The target is a VapC family toxin from a type II toxin-antitoxin system of Fibrobacter sp. Its site is mostly helical: a stretch mixing arginines with hydrophobic side chains, an acidic helix near the C-terminus, and some neighboring loops.

Target sequence: MATESSQKLKVYAETTFFSYLTGRLTTDRLVTYRQMLTRSWWTNVAPLCEVFVSQHVIAEAKDGDSEQADKRLSSIAGVSELDGFKPEVIELARKLIDGFAVPKTEGADALHIATAAYYGMDVLLTWNCKHMANPFTLPKTKKILEAAGFACPNVTTPERFMEDQENE

The starting binder is an antibody Fv: VH: QVQLVQSGAEVKKPGASVKVSCKASGYTFTDYAMNWVRQAPGQGLEWMGNILISLNKTNYNEKFKNRVTMTRDTSTSTVYMELSSLRSEDTAVYYCAREASYSFDYWGQGTLVTVSS VL: DIVMTQSPDSLAVSLGERATINCKSSQSLLDDDDDFIYLTWYQQKPGQPPKLLIYWASRRYSGVPDRFSGSGSGTDFTLTISSLQAEDVAVYYCQNQYAYPLTFGGGTKVEIK

Modelled complex:
């Protein structure tokens, strides 16, 4: 039924998601647990969603060790790409920084939020709790986006997303 | 509904091995980790290790120094814990526990393992 | 290894009164990246497996009565039962969920006075 595909959540997955999806297994408790959850989300939840990235995700995925970068880029292959370089997106990111929702030094984080909001994403999926899924700054983010005429996406982690689905 | 059903009580002699099973039902087995926790009579809880099911990755408490092995069978949704070179101080109730949100939300009924000469 | 120390070992409280259980970790359980505190509390009644009460130091698990609350900083944690009920007689354990091994505290036995 066309209603089911039109009701699919639109999810913007930023770079930290792909880092945990493809990263080398470690002995670190939190890293390996996030790796497990990220793979579970990708396998069980992603097929039920419309998943998107932008040029900002791709640019970040190229960074660092070349073997790991290749793995991240391979996992992004085939994911729908939003134009994160539209002037309206860049201006929205500046508003987030000027309004202190995102630190001035974290321009890429502001671009992820702005891209997700501009294109009407339901969810911004991230492991970046410090600068994106941060309960201290999210109310500012929401106010700035709404003042600019955009709904604020649900900025959340794979863990939180799956926890919310279990409780629904 | 989530349910973890463990194998029955075991009596072993020192030096033997024991393999305890934990069969999961009511949830997507591969989405979670399974932990093993033991409790000696009248004592507290002791974490033995876990297995991250989808990764097939184990993490063991070093105290058990290569005496413990945890495996899973995704076709039967079952986790196994094998403890070798048993000693009398290994007498305990052994629990499996599902891990979600950095907490153990569902526990098996426990398996008493008695080690006596 | 992160050492988890509970106090007191045993606590007798009158019905309807407040019970307070303390737990201290040898290292911080606060993760700087996500600001969560990886400390979990369990209740164990005689002859039963443990039951989850509180995770992330302060979040009640589904179905846990409101009289149970958790609080704490990176190394010092408290479980509070605001009005003790008869069914709350149990041993309570804190657990490190931040780093392997996932160590438990020694337990606190709560009894009715």
């Amino acid at each position: 039924m066309a209603t089911e595909s039109s009701q699919k959540l639109k999810v913007y997955a930023e770079t930290t998601f792909f880092s945990y999806l493809t990263g080398r297994l470690t002995t670190d408790r939190l890293v390996t647990y996030r790796q497990m959850l990220t793979r579970s989300w990708w396998t069980n939840v992603a097929p039920l969603c419309e998943v998107f990235v932008s040029q900002h995700v791709i640019a970040e995925a190229k960074d660092g060790d070349s073997e790991q970068a290749d793995k991240r880029l391979s996992s992004i292959a085939g994911v729908s790409e939003l134009d994160g370089f539209k002037p309206e997106v860049i201006e929205l990111a500046r508003k987030l920084i000027d309004g202190f929702a995102v630190p001035k030094t974290e321009g890429a984080d502001a671009l992820h939020i702005a891209t997700a909001a501009y294109y009407g994403m339901d969810v911004l999926l991230t492991w970046n709790c410090k600068h994106m899924a941060n309960p201290f700054t999210l109310p500012k983010t929401k106010k700035i986006l709404e003042a600019a005429g955009f709904a604020c996406p649900n900025v959340t982690t794979p863990e939180r997303f799956m926890e919310d689905q279990e409780n629904e | 509904q989530v349910q973890l059903v463990q194998s029955g009580a075991e009596v072993k002699k020192p030096g033997a091995s024991v393999k305890v099973s934990c069969k999961a039902s009511g949830y997507t087995f591969t989405d979670y980790a399974m932990n093993w926790v033991r409790q000696a009579p009248g004592q507290g809880l002791e974490w033995m290790g876990n297995i991250l099911i989808s990764l097939n990755k184990t993490n063991y408490n070093e105290k058990f120094k290569n005496r413990v092995t945890m495996t899973r069978d995704t076709s039967t949704s079952t986790v196994y814990m094998e403890l070798s070179s048993l000693r009398s101080e290994d007498t305990a109730v052994y629990y499996c526990a599902r891990e979600a949100s950095y907490s153990f939300d569902y526990w098996g009924q426990g398996t008493l393992v008695t080690v006596s000469s | 290894d992160i050492v988890m120390t509970q106090s007191p070992d045993s606590l007798a409280v009158s019905l309807g009164e407040r019970a307070t259980i303390n737990c201290k970790s040898s290292q911080s359980l606060l993760d700087d990246d996500d600001d969560f505190i990886y400390l979990t509390w369990y209740q164990q009644k005689p002859g039963q497996p443990p039951k989850l009460l509180i995770y992330w130091a302060s979040r009640r698990y589904s179905g846990v009565p409101d009289r149970f609350s958790g609080s704490g900083s990176g190394t010092d944690f408290t479980l509070t039962i605001s009005s003790l009920q008869a069914e709350d007689v149990a041993v309570y354990y804190c657990q490190n969920q931040y780093a392997y091994p996932l160590t438990f505290g020694g337990g606190t036995k709560v009894e009715i006075k």

Residues are numbered sequentially along each chain. Binder residues carry a VH or VL label, and all others belong to the target. Every structure and outcome here is computed, and none has been checked by experiment.

At the outset, VH CDR-H2 lies against Leu25, Thr32 and Met36, while CDR-H3 and the VL loops gather around Arg29, Leu30, Tyr33 and Arg34. Each mutant is built on, and compared with, the template, meaning the best design so far, initially this Fv.

VH S101G + VL D32P is predicted to impair binding. VH Ser101 in CDR-H3 hydrogen-bonds to Tyr33 through its backbone, as does the glycine, and VL position 32 in CDR-L1 makes no steady contact either way. The contacts leave the decline unexplained, though both substitutions alter backbone flexibility.

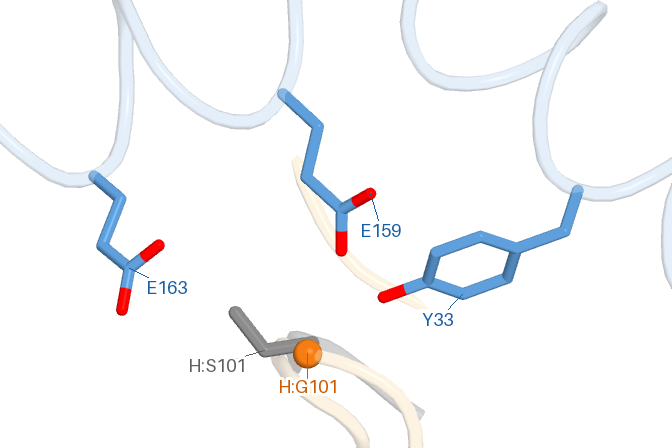
VH S101G near Tyr33, Glu159 and Glu163, with the old side chain in gray, the new in orange and target residues in blue. These views use one predicted model apiece and draw its polar contacts as dashes; the text goes by what most predictions agree on, which may be fewer bonds.

VH L55P + VL Y100F is expected to hurt. VH Leu55 in CDR-H2 rests on Leu25, Met36 and Arg39, and proline no longer reaches Met36. In CDR-L3, phenylalanine lies against Arg29 just as VL Tyr100 does. Lost hydrophobic packing is a plausible cause, but the mutations are not separated.

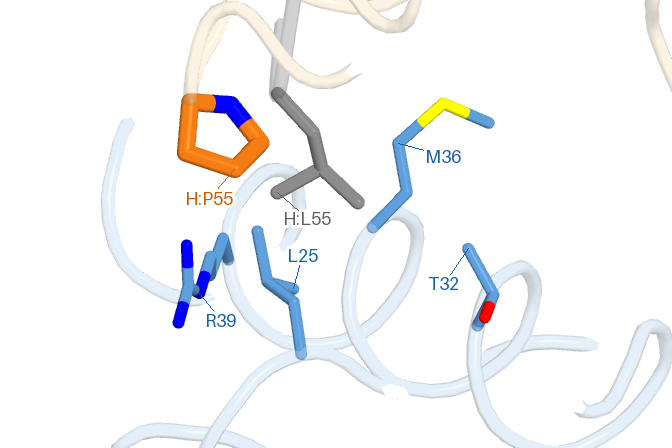
VH L55P with Leu25, Thr32, Met36 and Arg39.

VH L52Y + VL R59K is computed to be unfavorable. Tyrosine keeps the contacts of VH Leu52 with Thr32 and Met36, adding Tyr33 and a hydrogen bond to Arg29. In CDR-L2, lysine loses the salt bridge from VL Arg59 to Glu163. That loss may outweigh the gains, or the ring may fit poorly.

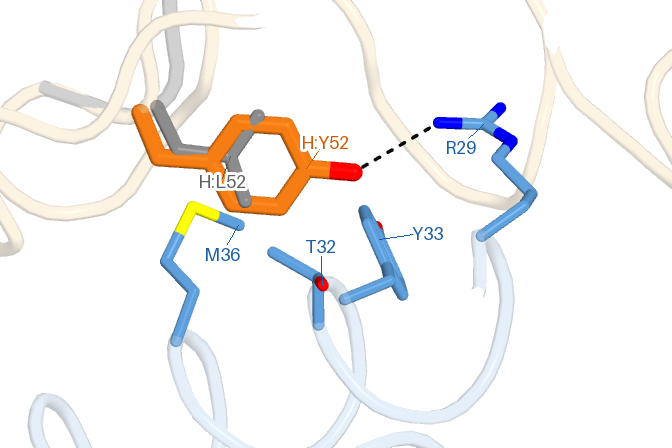
VH L52Y among Arg29, Thr32, Tyr33 and Met36.

On its own, VL L102F is predicted to impair binding. Both side chains touch Arg29 from CDR-L3. Elsewhere, VH Ser101 and VH Tyr102 gain hydrogen bonds to the acidic helix while VL Arg59 loses its salt bridge, suggesting that the bulkier ring shifts the fit.

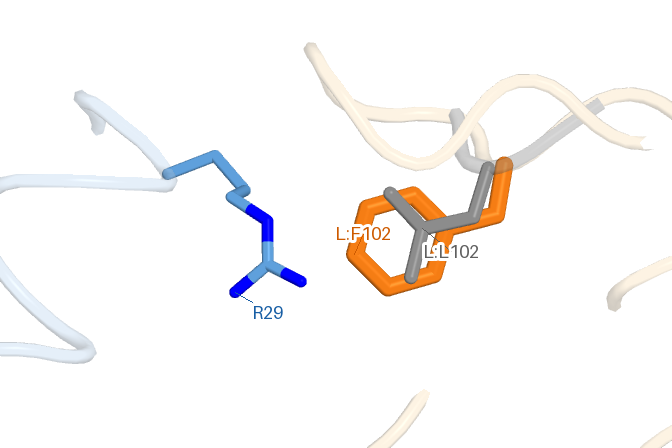
VL L102F beside Arg29.

VL D31R + VL R59K is also expected to hurt. VL Asp31 in CDR-L1 packs against Leu30 and pairs with Arg34. Arginine finds a salt bridge to Asp28 but puts positive charge next to Arg34, a likely penalty. The lysine again fails to hold Glu163, so either mutation could contribute.

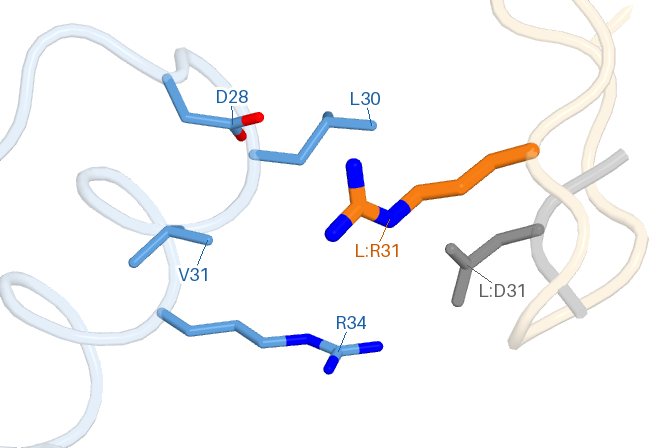
VL D31R with Asp28, Leu30 and Arg34.

VL D33F leaves predicted binding about the same. VL Asp33 only grazes Cys129 and Lys130, whereas phenylalanine settles against Arg34 and Trp127. VH Asp31 gains contact with Met162 and VL Arg59 loses its salt bridge, so the changes may cancel. The template stays.

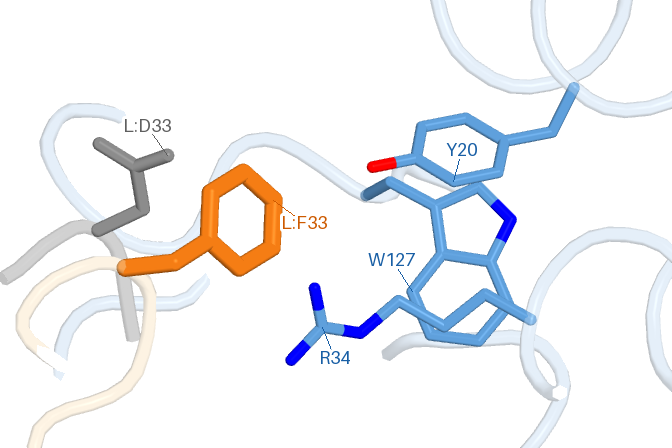
VL D33F near Tyr20, Arg34 and Trp127.

VL D33N + VL F36Y is predicted to improve binding. The asparagine hydrogen-bonds to the backbone of Trp127 and Cys129, plausibly because its amide can donate to backbone carbonyls, which aspartate cannot. VL position 36, also in CDR-L1, goes from no steady contact to brushing Arg160, and VH Tyr102 gains a hydrogen bond to Glu159. The pair shares the credit and enters the template.

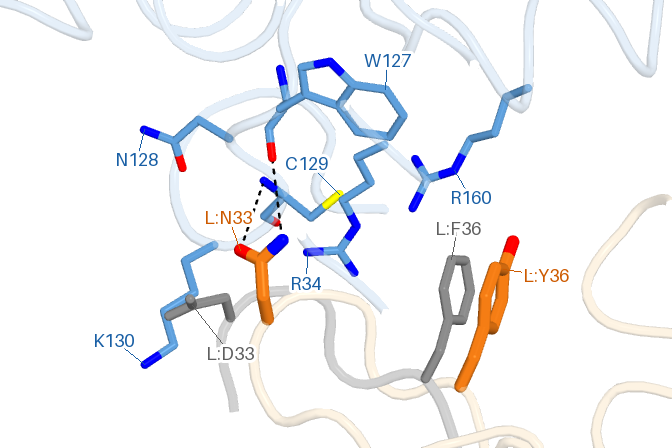
VL D33N + VL F36Y with Trp127, Cys129, Lys130 and Arg160.

VH L55Y + VL D34Q is computed to be strongly unfavorable. Tyrosine touches the same residues as VH Leu55, but glutamine gives up the salt bridge from VL Asp34 to Arg34 and its contact with Cys129. The neighboring VL Asn33 loses its hydrogen bonds too, and VH Leu52 slips off Thr32. The acid may be what holds CDR-L1 in place, though the tyrosine cannot be cleared.

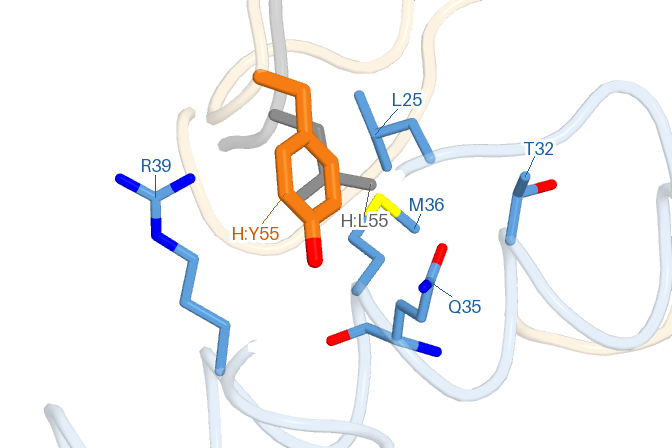
VH L55Y against Leu25, Met36 and Arg39.

VL R59W + VL Y100R is expected to hurt badly, and the modeled complex is too uncertain to assign new contacts. The mutations remove an arginine paired with Glu163 and a ring lying on Arg29. Repulsion between VL Arg100 and Arg29 is conceivable, but only a guess.

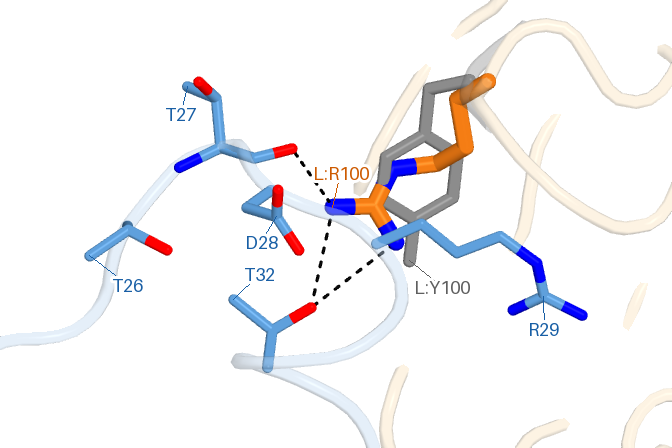
VL Y100R with Thr27, Asp28, Arg29 and Thr32.

VH Y32M + VH E99F is predicted to impair binding severely. At VH position 32 in CDR-H1, both residues make only glancing contact. In CDR-H3, phenylalanine still touches Arg29 and Tyr33 but cannot reproduce the salt bridge from VH Glu99 to Arg29. Leaving that arginine without its counter-charge is the likelier cause.

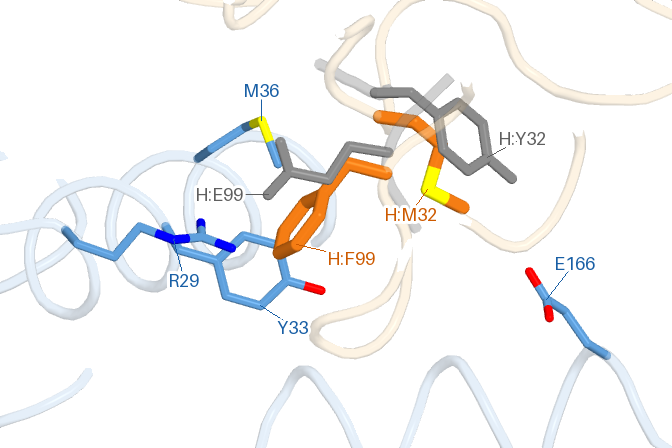
VH E99F + VH Y32M with Arg29, Tyr33, Met36 and Glu166.

VH L52V + VL Y100W is computed to be roughly neutral. Valine keeps Met36 but loses Thr32, and VH Leu55 comes off Met36. Meanwhile, tryptophan extends the VL Tyr100 contact with Arg29 to Thr27, Asp28 and Thr32. The larger ring may make up for the smaller aliphatic residue, and neither mutation is kept.

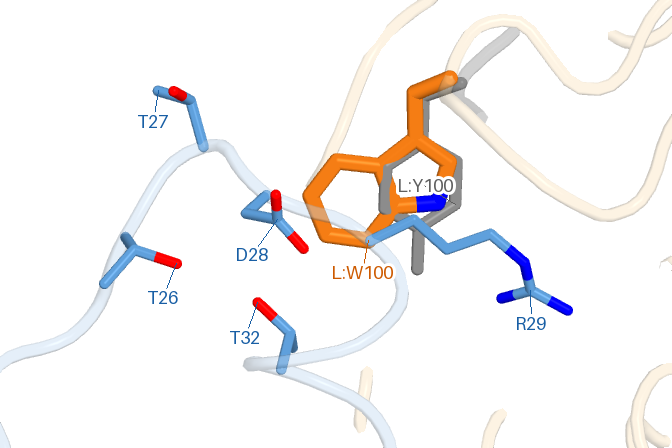
VL Y100W with Thr27, Asp28, Arg29 and Thr32.

VH Y32W alone is expected to help. Where tyrosine skims Met36, tryptophan packs against Leu37 and Met162 and hydrogen-bonds to Glu166. Its broad ring and indole NH seem suited to a spot where hydrophobic and acidic residues meet. Nearby, VH Thr30 gains hydrogen bonds to Ser40 and Asn44, although VH Tyr102 loses its bond to Glu159 and VL Asn33 its bond to Cys129. This mutant becomes the template.

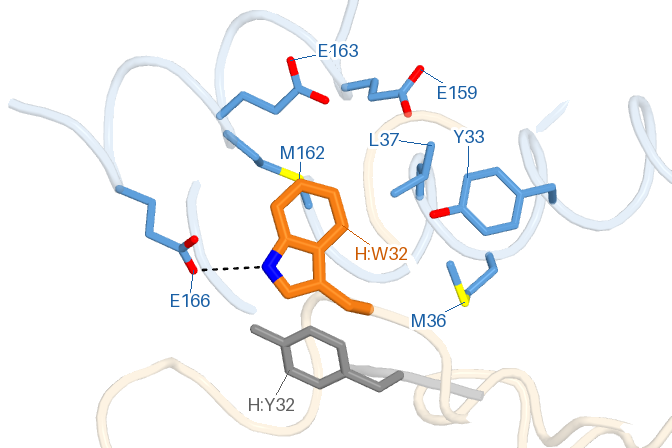
VH Y32W with Met36, Leu37, Met162 and Glu166.

VH D31N + VL Q97M is computed to be favorable. VH Asp31 in CDR-H1 now sits close to the like-charged Glu166, and asparagine removes that charge while keeping the contacts with Ser40, Asn44 and Met162. VH Trp32 also reaches Glu159. In CDR-L3, methionine retains the backbone hydrogen bond from VL Gln97 to Arg29 but drops the side-chain one. Relief of repulsion is a reasonable reading, though neither mutation is tried alone. Both are carried forward.

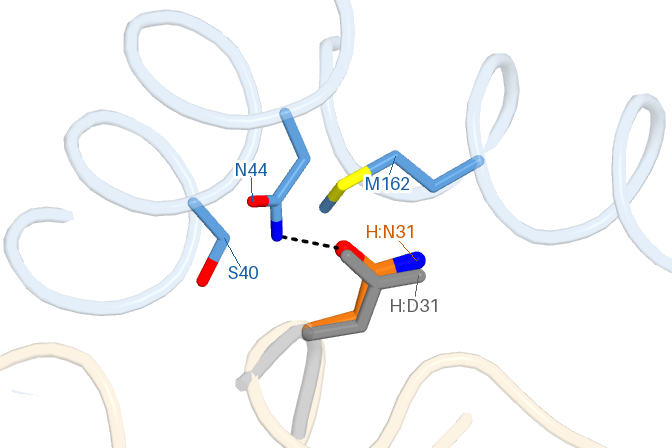
VH D31N beside Ser40, Asn44 and Met162.

VH T30L + VH A100R is expected to hurt considerably. Leucine lacks the hydroxyl with which VH Thr30 bonds to Asn44. In CDR-H3, VH Ala100 hardly meets the target, while arginine packs against Glu163, pairs with Glu166 and bonds to Asn167. Yet VH Asn31 loses its backbone bond to Ser40, and VH Ser101 its backbone bond to Glu163. The new salt bridge may come at the cost of a well-seated backbone.

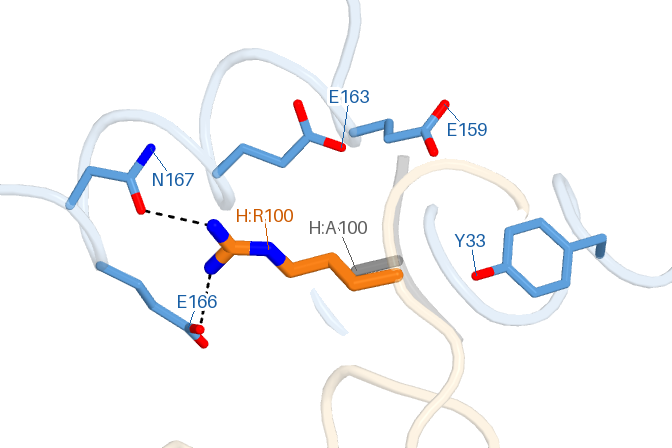
VH A100R with Glu159, Glu163, Glu166 and Asn167.

VH A100E + VH Y102V is predicted to impair binding sharply. Neither new residue holds a steady contact, so the packing of VH Tyr102 against Tyr33 and Glu159 disappears. Hydrogen bonds from VH Thr30 and VH Trp32 go as well. Losing the ring and placing an acid near an acidic helix could both be responsible.

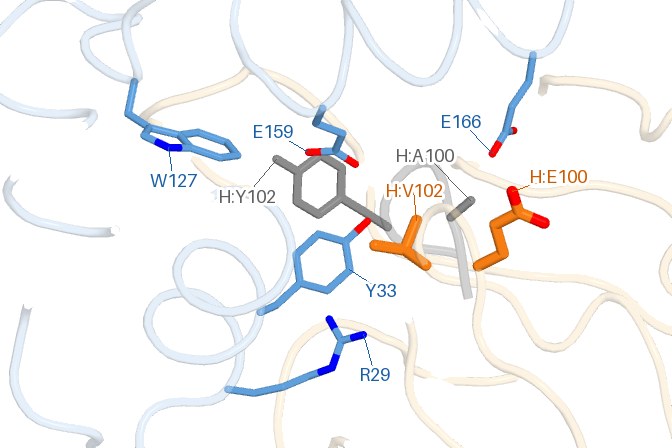
VH Y102V + VH A100E near Tyr33, Glu159 and Glu166.

The reversion VH W32Y is computed to be highly unfavorable. Tyrosine still hydrogen-bonds to Glu166, but loses the packing against Leu37, Glu159, Met162 and Glu163, and VH Asn31 and VH Ser54 lose contacts too. This suggests that tryptophan's value lies in filling the space, beyond supplying a hydrogen bond.

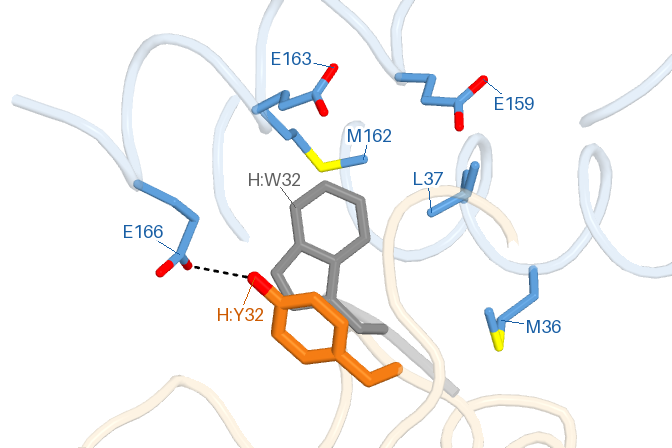
VH W32Y with Leu37, Glu159, Met162, Glu163 and Glu166.

VH L52A is expected to hurt. Alanine touches Met36 but falls short of Thr32, and a new hydrogen bond from VH Lys57 to the Thr26 backbone apparently does not compensate. Valine loses the same contact in the neutral mutant above, but there VL Trp100 covers Thr32.

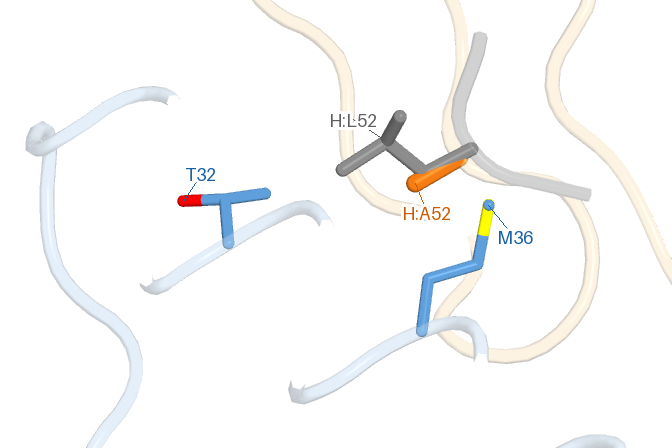
VH L52A beside Thr32 and Met36.

The best design overall carries VH D31N + VH Y32W + VL D33N + VL F36Y + VL Q97M. It is predicted to bind far better than the starting Fv, and its interface is modeled with confidence.

Final sequence: VH: QVQLVQSGAEVKKPGASVKVSCKASGYTFTNWAMNWVRQAPGQGLEWMGNILISLNKTNYNEKFKNRVTMTRDTSTSTVYMELSSLRSEDTAVYYCAREASYSFDYWGQGTLVTVSS VL: DIVMTQSPDSLAVSLGERATINCKSSQSLLDDNDDYIYLTWYQQKPGQPPKLLIYWASRRYSGVPDRFSGSGSGTDFTLTISSLQAEDVAVYYCQNMYAYPLTFGGGTKVEIK

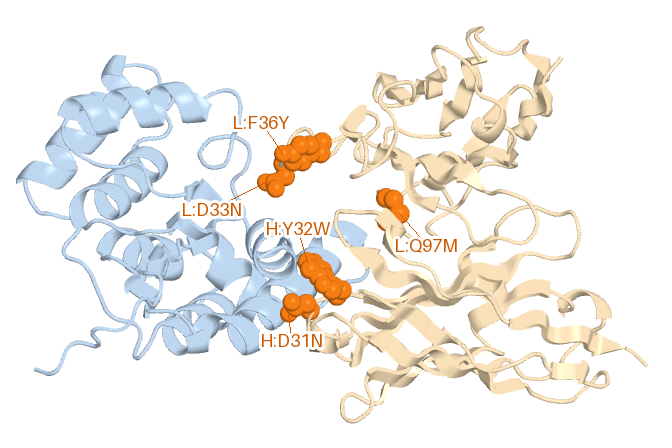
The final complex, with the target in pale blue, the binder in pale orange and side chains that differ from the start as orange spheres.

For this target, the predictions favor tryptophan at VH position 32, between Leu37 and the acidic helix, with the most direct support coming from single mutations in both directions. Beside it, they favor neutral polar residues, VH Thr30 and VH Asn31, facing Ser40 and Asn44. VH Leu52 and VH Leu55 suit the patch around Met36, VH Tyr102 covers Tyr33 and Glu159, and an aromatic at VL position 100 and leucine at VL position 102 flank Arg29.

Largely on the evidence of paired mutations, the predictions also favor acids opposite the target's arginines: VH Glu99 for Arg29, and VL Asp31 and VL Asp34 for Arg34. VL Asn33 with VL Tyr36 is preferred at the edge of the site, although the asparagine's hydrogen bonds do not persist in the final model. The things to avoid are breaking those salt bridges, placing like charges near Arg34 or Glu166, shrinking the side chains that pack against the helices, and putting a large charged residue in place of VH Ala100.